Client: A phenylalanine beside a lysine, on a loop of a YopX protein domain-containing protein from a Cyclobacteriaceae bacterium, marks the site for this antibody Fv.

The target is: MTRIFKFKAWDITNKQLKRLGAVTLTKGELKLENHIILQFTGYVDKFGQEIYEDDILLSKGEERSRVVWSEEHNSWRLEQNGELVTLTQVFTQTTMRLCNFYEQDI

The starting design is: VH: EVQLQQSGPELVKPGASVKISCKASGYTFTDFIINWVKQSPEKSLEWIGEMETDNGEVTYNQNFKAKATLTVDQSSSTAYMQLKSLTSEDSAVYYCARMVFYGEDYGGDQPHVWGTGTTVTVSS VL: DIQMTQSPASLSASVGATVTITCRTSENTNLPVAWYQQRQGKSPQLLVYATSKLADGVPSRFSGSGSGTQYSLKINSLQSEDVARYYCQHLNIFSYTFGGGTQLEIK

Modelled complex:
């Protein structure tokens, strides 16, 4: 399987989640002023919705988890009540993507 | 190529049990869930349960909790369903399936695959 | 408990016709519907997922639509190879629910 690189961005100014289209990289770096870049994880939920960095997943126990990149583990993880647990393809196939973490802003 | 090969037809007596196998090939078995579905003689489809193949956890349709037991053997890439206390109402074709729905950008293996089916006939 | 009511139970039409199969859910769940085709003696095959997206390799004469509690599968330019039984499926996080099925035949 070829890794797929695609991104969303949280527009801090307008408080909107956007799929990124054409962008220009400077020295190989992806940066957008006043935006938080959110990477596609390569996973989908039970319904086929694509899961991005910082997305909130609902599991069968009605638990909510945040998908995060763990620098310590160098991998995608689930954050639940301050703890990091392993993210697996089987797990995401039993979940529903609700929203992105930043969409919960007040 | 992704395949789910099921065990052959079963002719059994009322009150007996049967165990149906579903052998996966062409993909990493523990990366995907496996569902089981009953198709009755009037061709109605009923979902039985969902197996998390990496940890052995199962979610059952409540109507099948007393009837069916789902298990896996990761080393042989095989899912199993045992049906107990068989009656004529259990006569059906049973399917295992990898029911995964991917978005348009997915470039991997076949996302949605049904097994070959296993006919169970309960003689009364 | 979500119930699916699929209609009609059987349908007969001429080659080239347009046919529509309908599924109604007992509640509005805001969750998607899938559609399956099962030819006689074969396993079911996915036609439509996420209510309106065609599965890989499915001819464009098939289309899915719907929202709320009513969903439809439409087959344009009916072909003889479309003789089959069709099922809708409602998905939620806890379970899967199938419609009763529709037998499609050619006049």
């Amino acid at each position: 399987m070829t890794r797929i690189f695609k991104f969303k961005a949280w527009d801090i100014t307008n408080k909107q989640l956007k799929r990124l289209g054409a962008v220009t990289l400077t020295k190989g770096e992806l940066k957008l002023e006043n935006h938080i870049i959110l990477q596609f994880t390569g996973y989908v939920d039970k319904f086929g919705q694509e899961i991005y960095e910082d997305d909130i997943l609902l599991s069968k126990g009605e638990e909510r988890s945040r998908v995060v990149w763990s620098e310590e583990h160098n991998s995608w993880r689930l954050e639940q009540n301050g703890e990091l647990v392993t993210l697996t393809q089987v797990f995401t196939q039993t979940t529903m993507r609700l929203c992105n973490f930043y969409e919960q802003d007040i | 190529e992704v395949q789910l090969q099921q065990s052959g037809p079963e002719l059994v007596k009322p009150g007996a049990s049967v165990k149906i196998s579903c052998k996966a090939s062409g993909y990493t078995f523990t990366d995907f869930i496996i569902n089981w579905v009953k198709q009755s003689p009037e061709k109605s489809l009923e979902w039985i349960g969902e197996m998390e193949t990496d940890n052995g956890e199962v979610t059952y349709n409540q109507n099948f909790k007393a009837k069916a037991t789902l298990t896996v053997d990761q080393s042989s890439s095989t899912a199993y369903m045992q049906l107990k206390s068989l009656t004529s109402e259990d006569s059906a074709v049973y399917y295992c399936a990898r029911m995964v729905f991917y978005g348009e950008d997915y470039g991997g293996d076949q996302p949605h695959v049904w097994g070959t089916g296993t006919t169970v006939t309960v003689s009364s | 408990d979500i119930q699916m009511t699929q209609s009609p139970a059987s349908l007969s039409a001429s080659v080239g016709a347009t046919v529509t199969i309908t599924c109604r859910t007992s509640e509005n769940t805001n969750l998607p519907v899938a559609w399956y085709q099962q030819r006689q003696g074969k396993s079911p095959q996915l036609l439509v997922y996420a209510t309106s997206k065609l599965a890989d390799g499915v001819p464009s004469r098939f289309s899915g639509s719907g929202s709320g509690t009513q969903y439809s599968l439409k087959i344009n330019s009916l072909q003889s190879e479309d003789v089959a039984r069709y099922y809708c499926q409602h998905l939620n996080i806890f379970s899967y629910t199938f419609g009763g099925g529709t037998q499609l035949e050619i006049k």

How do they meet?

Consultant: The light chain surrounds that phenylalanine, Phe47. The heavy chain forms salt bridges with Lys46 and Lys60 and covers helical Gln89, Val90 and Gln93. Target residues have no prefix; H: and L: mark the antibody's heavy and light chains, each numbered sequentially. All structures here are models, and the binding outcomes are predicted from them rather than measured.

Client: What does L:N92T do? The asparagine has a backbone hydrogen bond with Lys46.

Consultant: It is predicted to be advantageous and becomes the baseline, the design that further mutations build on. Threonine keeps the bond, while H:Phe101 gains packing against Phe47 and H:Thr59 loses it against Lys60. The branched side chain may steady the loop.

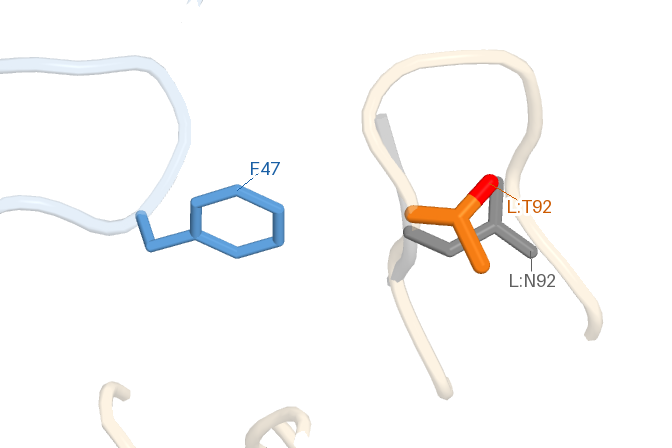
L:N92T is shown with Phe47, with the old side chain gray, the new one orange and the target blue. Each close-up shows one of several predicted models, with close polar atoms joined by dashes; only those that persist from model to model count as bonds in the text.

Client: And H:E52F + L:F94K? The glutamate pairs with Lys60 and touches Val90 and Thr94; the phenylalanine lies against Lys60.

Consultant: This candidate is predicted to be severely damaging. No reliable pose emerges, but removing an acid and adding a positive charge near Lys60 plausibly turns attraction into repulsion.

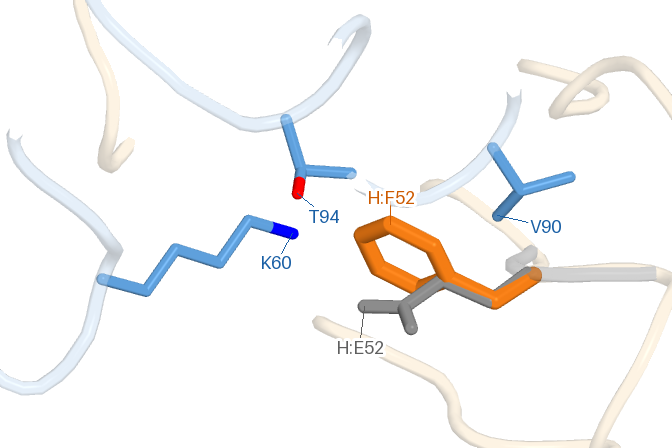
H:E52F is overlaid on the earlier pose, with Lys60, Val90 and Thr94.

Client: What about H:Y106W + L:Y49N + L:Y96P? H:Tyr106 grazes Met1 and Ile4, framework L:Tyr49 grazes Phe47, and L:Tyr96 rests on Lys46.

Consultant: Together they are predicted to be highly damaging. Tryptophan reaches Val44 and Gly48, but neither new light-chain residue holds a contact, and backbone bonds to Lys46 and Gln93 disappear. Proline may distort CDR-L3 as well as uncovering Lys46.

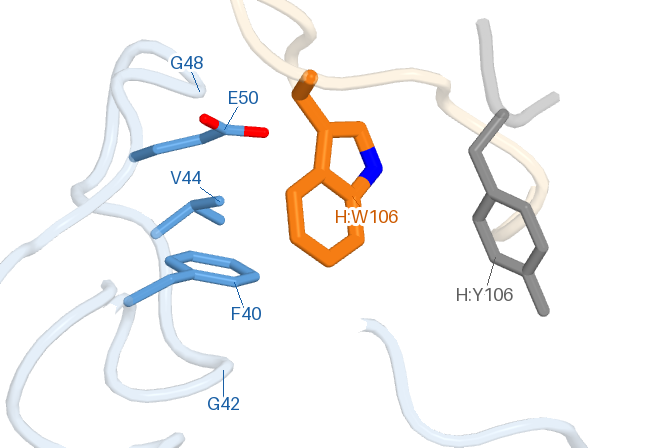
H:Y106W appears with Phe40, Val44, Gly48 and Glu50, the old binder overlaid on the new pose.

Client: H:F101Q + L:Y96H changes rings that lie against Phe47 and Lys46, respectively. What follows?

Consultant: The pair is predicted to be damaging. Glutamine meets Lys46 instead of Phe47, and histidine hardly reaches Lys46. Less aromatic cover for this loop is a likely cost.

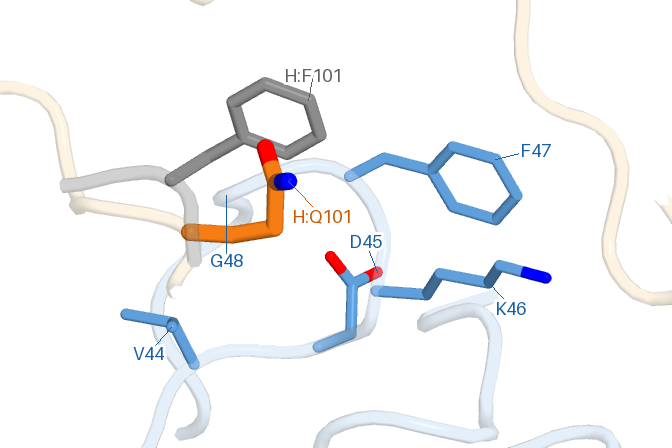
H:F101Q is shown with the target stretch from Val44 to Gly48.

Client: Consider H:F32V + H:E104H + L:T92Q. H:Phe32 touches Gln89 and Gln93, and L:Thr92 has the backbone bond to Lys46. H:Glu104 pairs with Arg19 and has a backbone bond to the like-charged Glu50.

Consultant: That is predicted to be severely damaging. Without a dependable pose, the cause is uncertain, though lost helix packing and a lost salt bridge could both contribute.

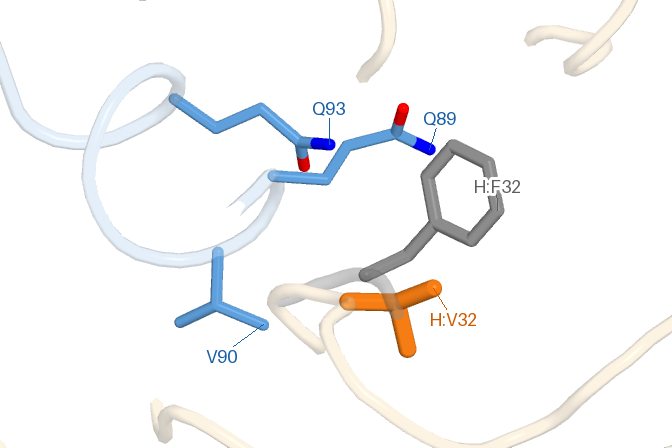
H:F32V is overlaid on the earlier pose, with Gln89, Val90 and Gln93.

Client: What of H:V100G alone? This CDR-H3 valine only brushes Gln93.

Consultant: It is predicted to be highly damaging. Glycine makes no lasting contact, and the antibody sits differently. Valine probably supports a loop shape that flexible glycine cannot hold.

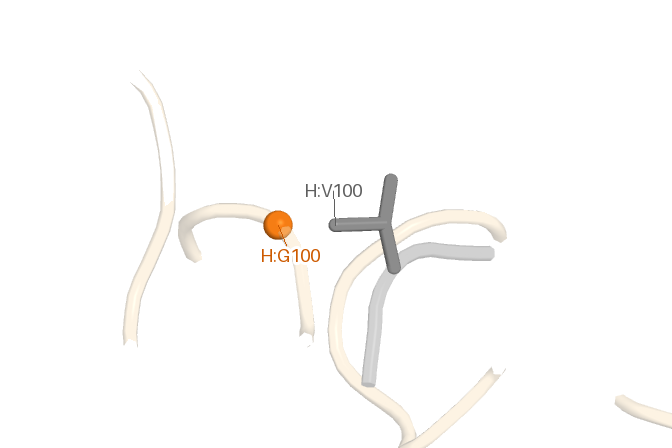
H:V100G is shown with the old binder overlaid on the new pose.

Client: And H:E50Q + H:V100N, changing that valine and the glutamate that bridges Lys46 and Lys60?

Consultant: This combination is predicted to be damaging. The pose changes, and neither new residue engages the target steadily. Neutral glutamine cannot form the salt bridges, although losing valine may also matter.

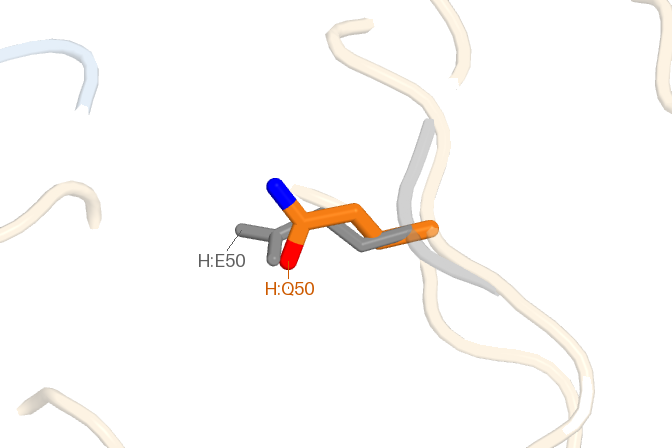
H:E50Q is shown with the old binder superimposed on the new pose.

Client: How does H:F32H + H:T53I + H:G103L fare? H:Phe32 lies on Gln89 and Gln93, H:Thr53 skims Val90, and H:Gly103 skims Val44, Gly48 and Glu50.

Consultant: It is predicted to be very damaging. Histidine and isoleucine only brush the helix, and leucine finds no steady partner. H:Tyr102 gains contacts, but H:Glu50 loses its bridge to Lys46. Weaker helix packing or a reshaped CDR-H3 could be responsible.

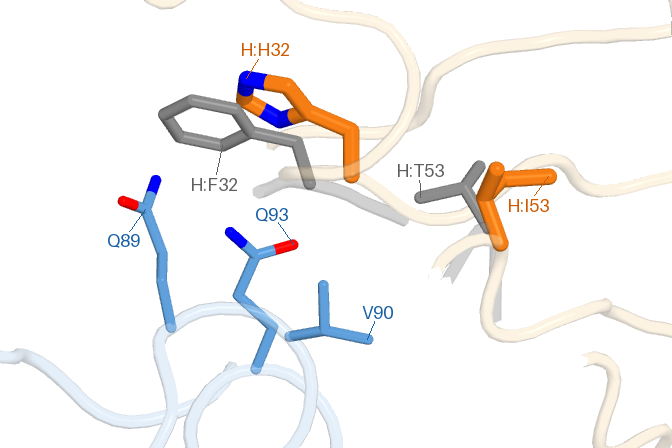
H:F32H + H:T53I appears with Gln89, Val90 and Gln93.

Client: What about L:L91F + L:F94Y in CDR-L3? The leucine touches Phe47, and the phenylalanine touches Lys60.

Consultant: Predicted to be advantageous, this pair joins the baseline. L:Phe91 covers both Lys46 and Phe47. L:Tyr94 stays against Lys60 and adds hydrogen bonds to Glu62 and the backbones of Gly61 and Glu62. Although H:Phe101 leaves Phe47, broader light-chain packing and the new hydroxyl plausibly outweigh that loss.

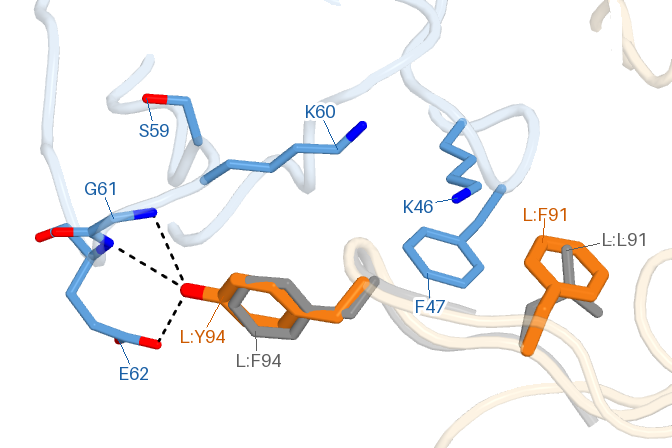
L:L91F + L:F94Y is shown with Lys46, Phe47, Lys60, Gly61 and Glu62.

Client: Then H:G103D + H:G107S + L:F91V? H:Gly103 grazes Val44 and Gly48, H:Gly107 has no steady contact, and L:Phe91 covers Lys46 and Phe47.

Consultant: These are predicted to be tolerated, with no clear gain, so the baseline stays. Valine touches both of the ring's partners. H:Phe101 returns to Phe47 and H:Ile33 meets Thr94, perhaps offsetting the smaller side chain.

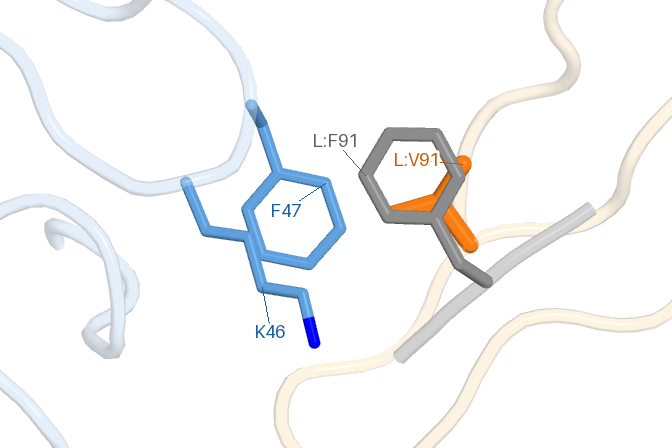
L:F91V is shown with Lys46 and Phe47.

Client: And H:I33L + H:M99F + H:Q110N? The isoleucine now only skims Val90, Gln93 and Thr94; the other two lack steady contacts.

Consultant: The set is predicted to be advantageous and is carried into the baseline. Leucine settles against all three helix residues, while H:Phe99 and H:Asn110 stay off the target. H:Tyr106 gains a hydrogen bond to Glu50, and H:Asp105 no longer sits near that like charge. Leucine's branching may fit the helix better, but the other mutations could help by rearranging CDR-H3.

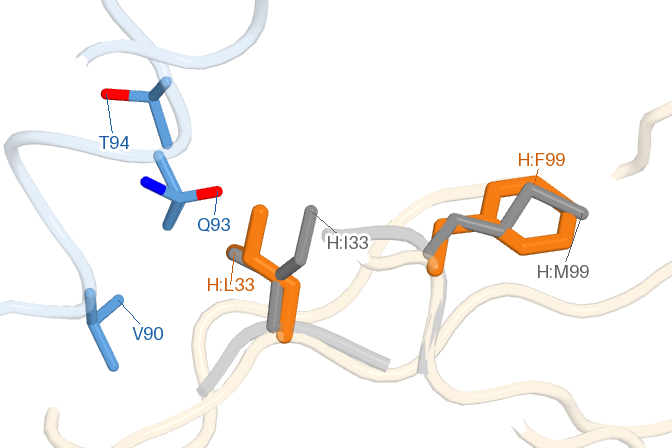
H:I33L + H:M99F appears with Val90, Gln93 and Thr94.

Client: What happens with H:T59D + H:Y102I? The threonine touches and hydrogen-bonds Lys60; the tyrosine rests on Val44.

Consultant: The candidate is predicted to be damaging. Aspartate makes a salt bridge with Lys60, but isoleucine scarcely reaches Val44, and H:Tyr106 loses its bond to Glu50. The added charge pair apparently cannot repay those losses.

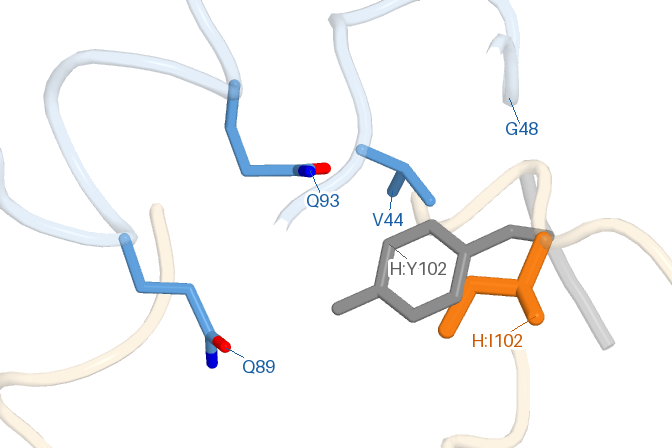
H:Y102I is shown with Val44, Gly48, Gln89 and Gln93.

Client: What about H:I34M + H:E57K, where neither original residue steadily touches the target?

Consultant: They are predicted to be tolerated, leaving the baseline unchanged. Neither replacement makes a lasting contact, which probably explains the neutral result.

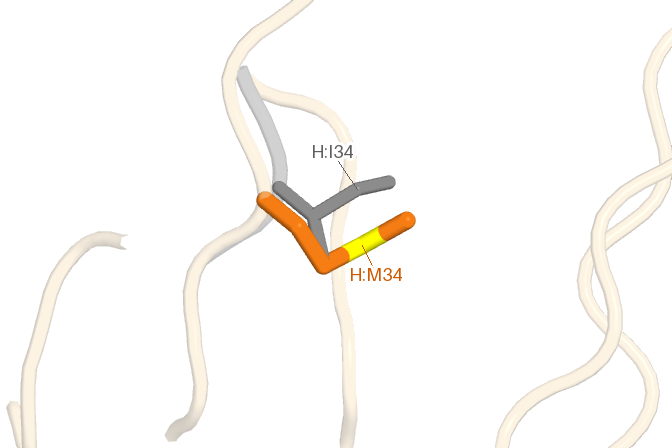
H:I34M is shown with no target residue near enough to draw.

Client: And L:Y96W? The tyrosine lies against Lys46 and hydrogen-bonds it.

Consultant: On its own, this mutation is predicted to be damaging. Tryptophan keeps the packing but loses the bond, and the bridge from H:Glu50 to Lys46 goes too. Tyrosine's size and hydroxyl seem to suit the polar network around this lysine.

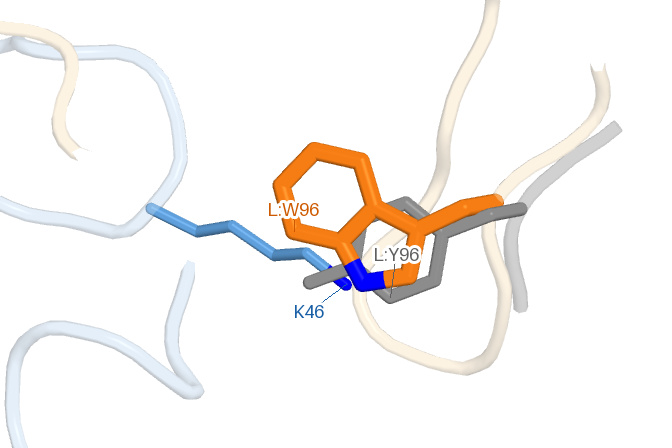
L:Y96W is shown with Lys46.

Client: Take H:G107L + L:F91Q. The glycine now brushes Met1 and Ile4, and the phenylalanine covers Lys46 and Phe47.

Consultant: That pairing is predicted to be damaging. Leucine holds no contact. Glutamine touches Phe47 and bonds to the Lys46 backbone, but L:Tyr96 loses its hydrogen bond. Trading nonpolar packing for a polar contact may cost something, as may losing glycine's flexibility.

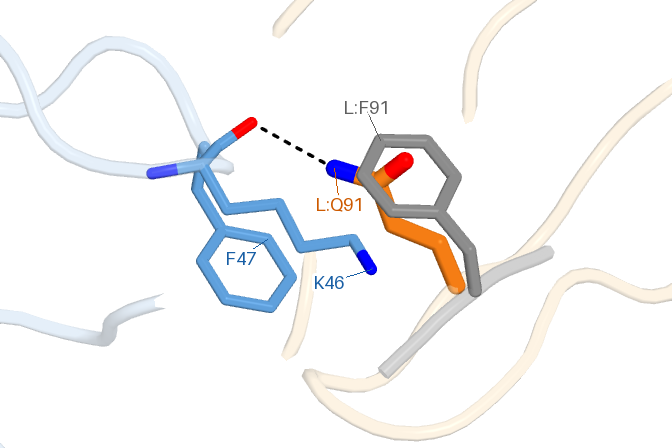
L:F91Q appears with Lys46 and Phe47.

Client: How about H:I34M + H:G107S + L:F91V? The isoleucine has no steady partner, the glycine skims Met1 and Ile4, and the ring meets Lys46 and Phe47.

Consultant: Although each appears in a tolerated candidate, together on this baseline they are predicted to be damaging. Valine keeps both contacts, but H:Tyr102 leaves Val44, H:Tyr106 leaves Phe40 and Val44, and H:Asp105 nears Glu50 while pairing with Lys6. A shifted CDR-H3 seems likely, suggesting that tolerance depends on the surrounding sequence.

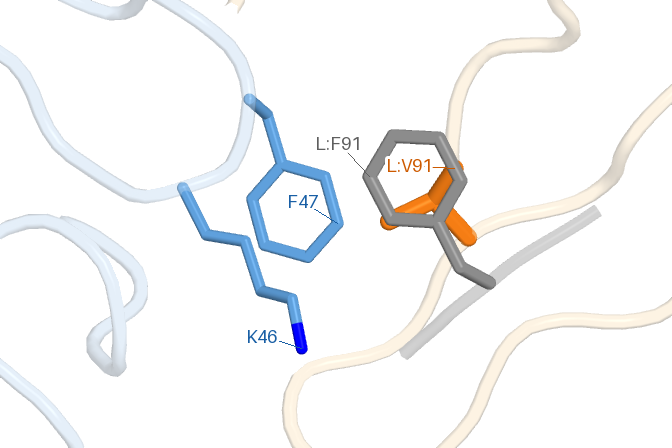
L:F91V is drawn beside Lys46 and Phe47.

Client: And L:Y94K + L:Y96N? L:Tyr94 rests on Lys60 and bonds to Glu62; L:Tyr96 does both with Lys46.

Consultant: This change is predicted to be damaging. The new lysine touches Lys60 and bonds to its backbone but loses Glu62, while asparagine only grazes Lys46. Neither appears to replace a ring that both packs and hydrogen-bonds.

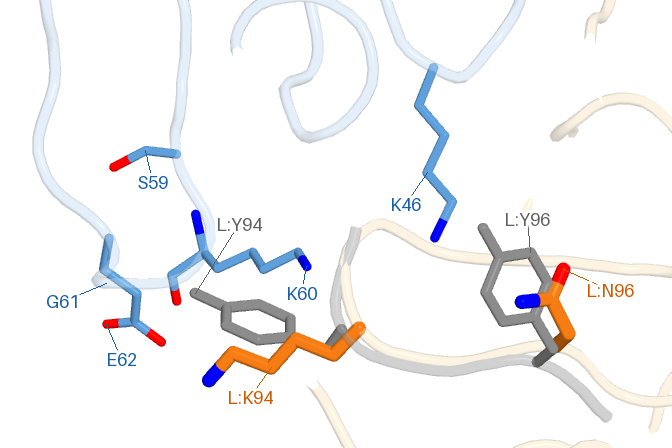
L:Y94K + L:Y96N is shown with Lys46, Lys60 and Glu62.

Client: Which design comes out best overall?

Consultant: The one carrying H:I33L + H:M99F + H:Q110N + L:L91F + L:N92T + L:F94Y. That set is predicted to be strongly advantageous over the start, with a confidently modeled interface.

Its sequence is: VH: EVQLQQSGPELVKPGASVKISCKASGYTFTDFLINWVKQSPEKSLEWIGEMETDNGEVTYNQNFKAKATLTVDQSSSTAYMQLKSLTSEDSAVYYCARFVFYGEDYGGDNPHVWGTGTTVTVSS VL: DIQMTQSPASLSASVGATVTITCRTSENTNLPVAWYQQRQGKSPQLLVYATSKLADGVPSRFSGSGSGTQYSLKINSLQSEDVARYYCQHFTIYSYTFGGGTQLEIK

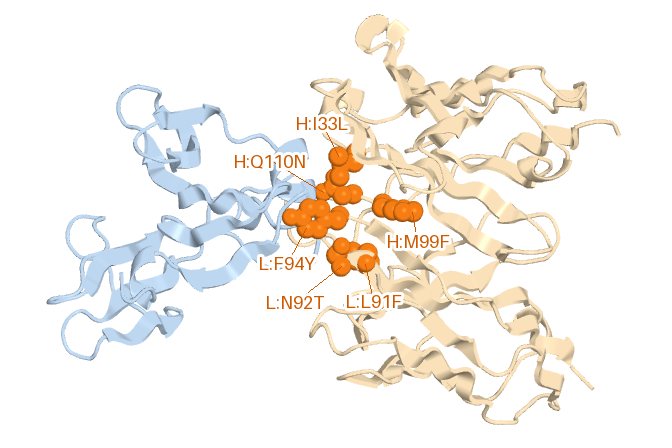
The final complex has the target in pale blue, the binder in pale orange and the changed side chains as orange spheres.

Client: So what does this target want from a binder?

Consultant: The predictions favor giving Lys46 and Lys60 both an opposite charge and rings to lie against. H:Glu50 bridges the two, while L:Tyr96 and L:Tyr94 pack against them and hydrogen-bond Lys46 and Glu62, respectively. L:Thr92 holds a backbone bond to Lys46. Around Phe47, they favor nonpolar side chains: L:Leu31, L:Pro32, L:Phe91 and L:Ile93.

On the heavy chain, they favor H:Leu33 and H:Glu52 against the helix, H:Tyr102 on Val44, and H:Tyr106 across Phe40, Val44 and Glu50. Most of these preferences come from combined mutations, so individual contributions remain uncertain.

They disfavor candidates that remove the acids near the lysines, put lysine beside Lys60, or replace the contacting tyrosines, even with tryptophan at L:Tyr96. They also favor keeping H:Val100 rather than glycine, since a residue that hardly meets the target may still hold the binding loop in shape.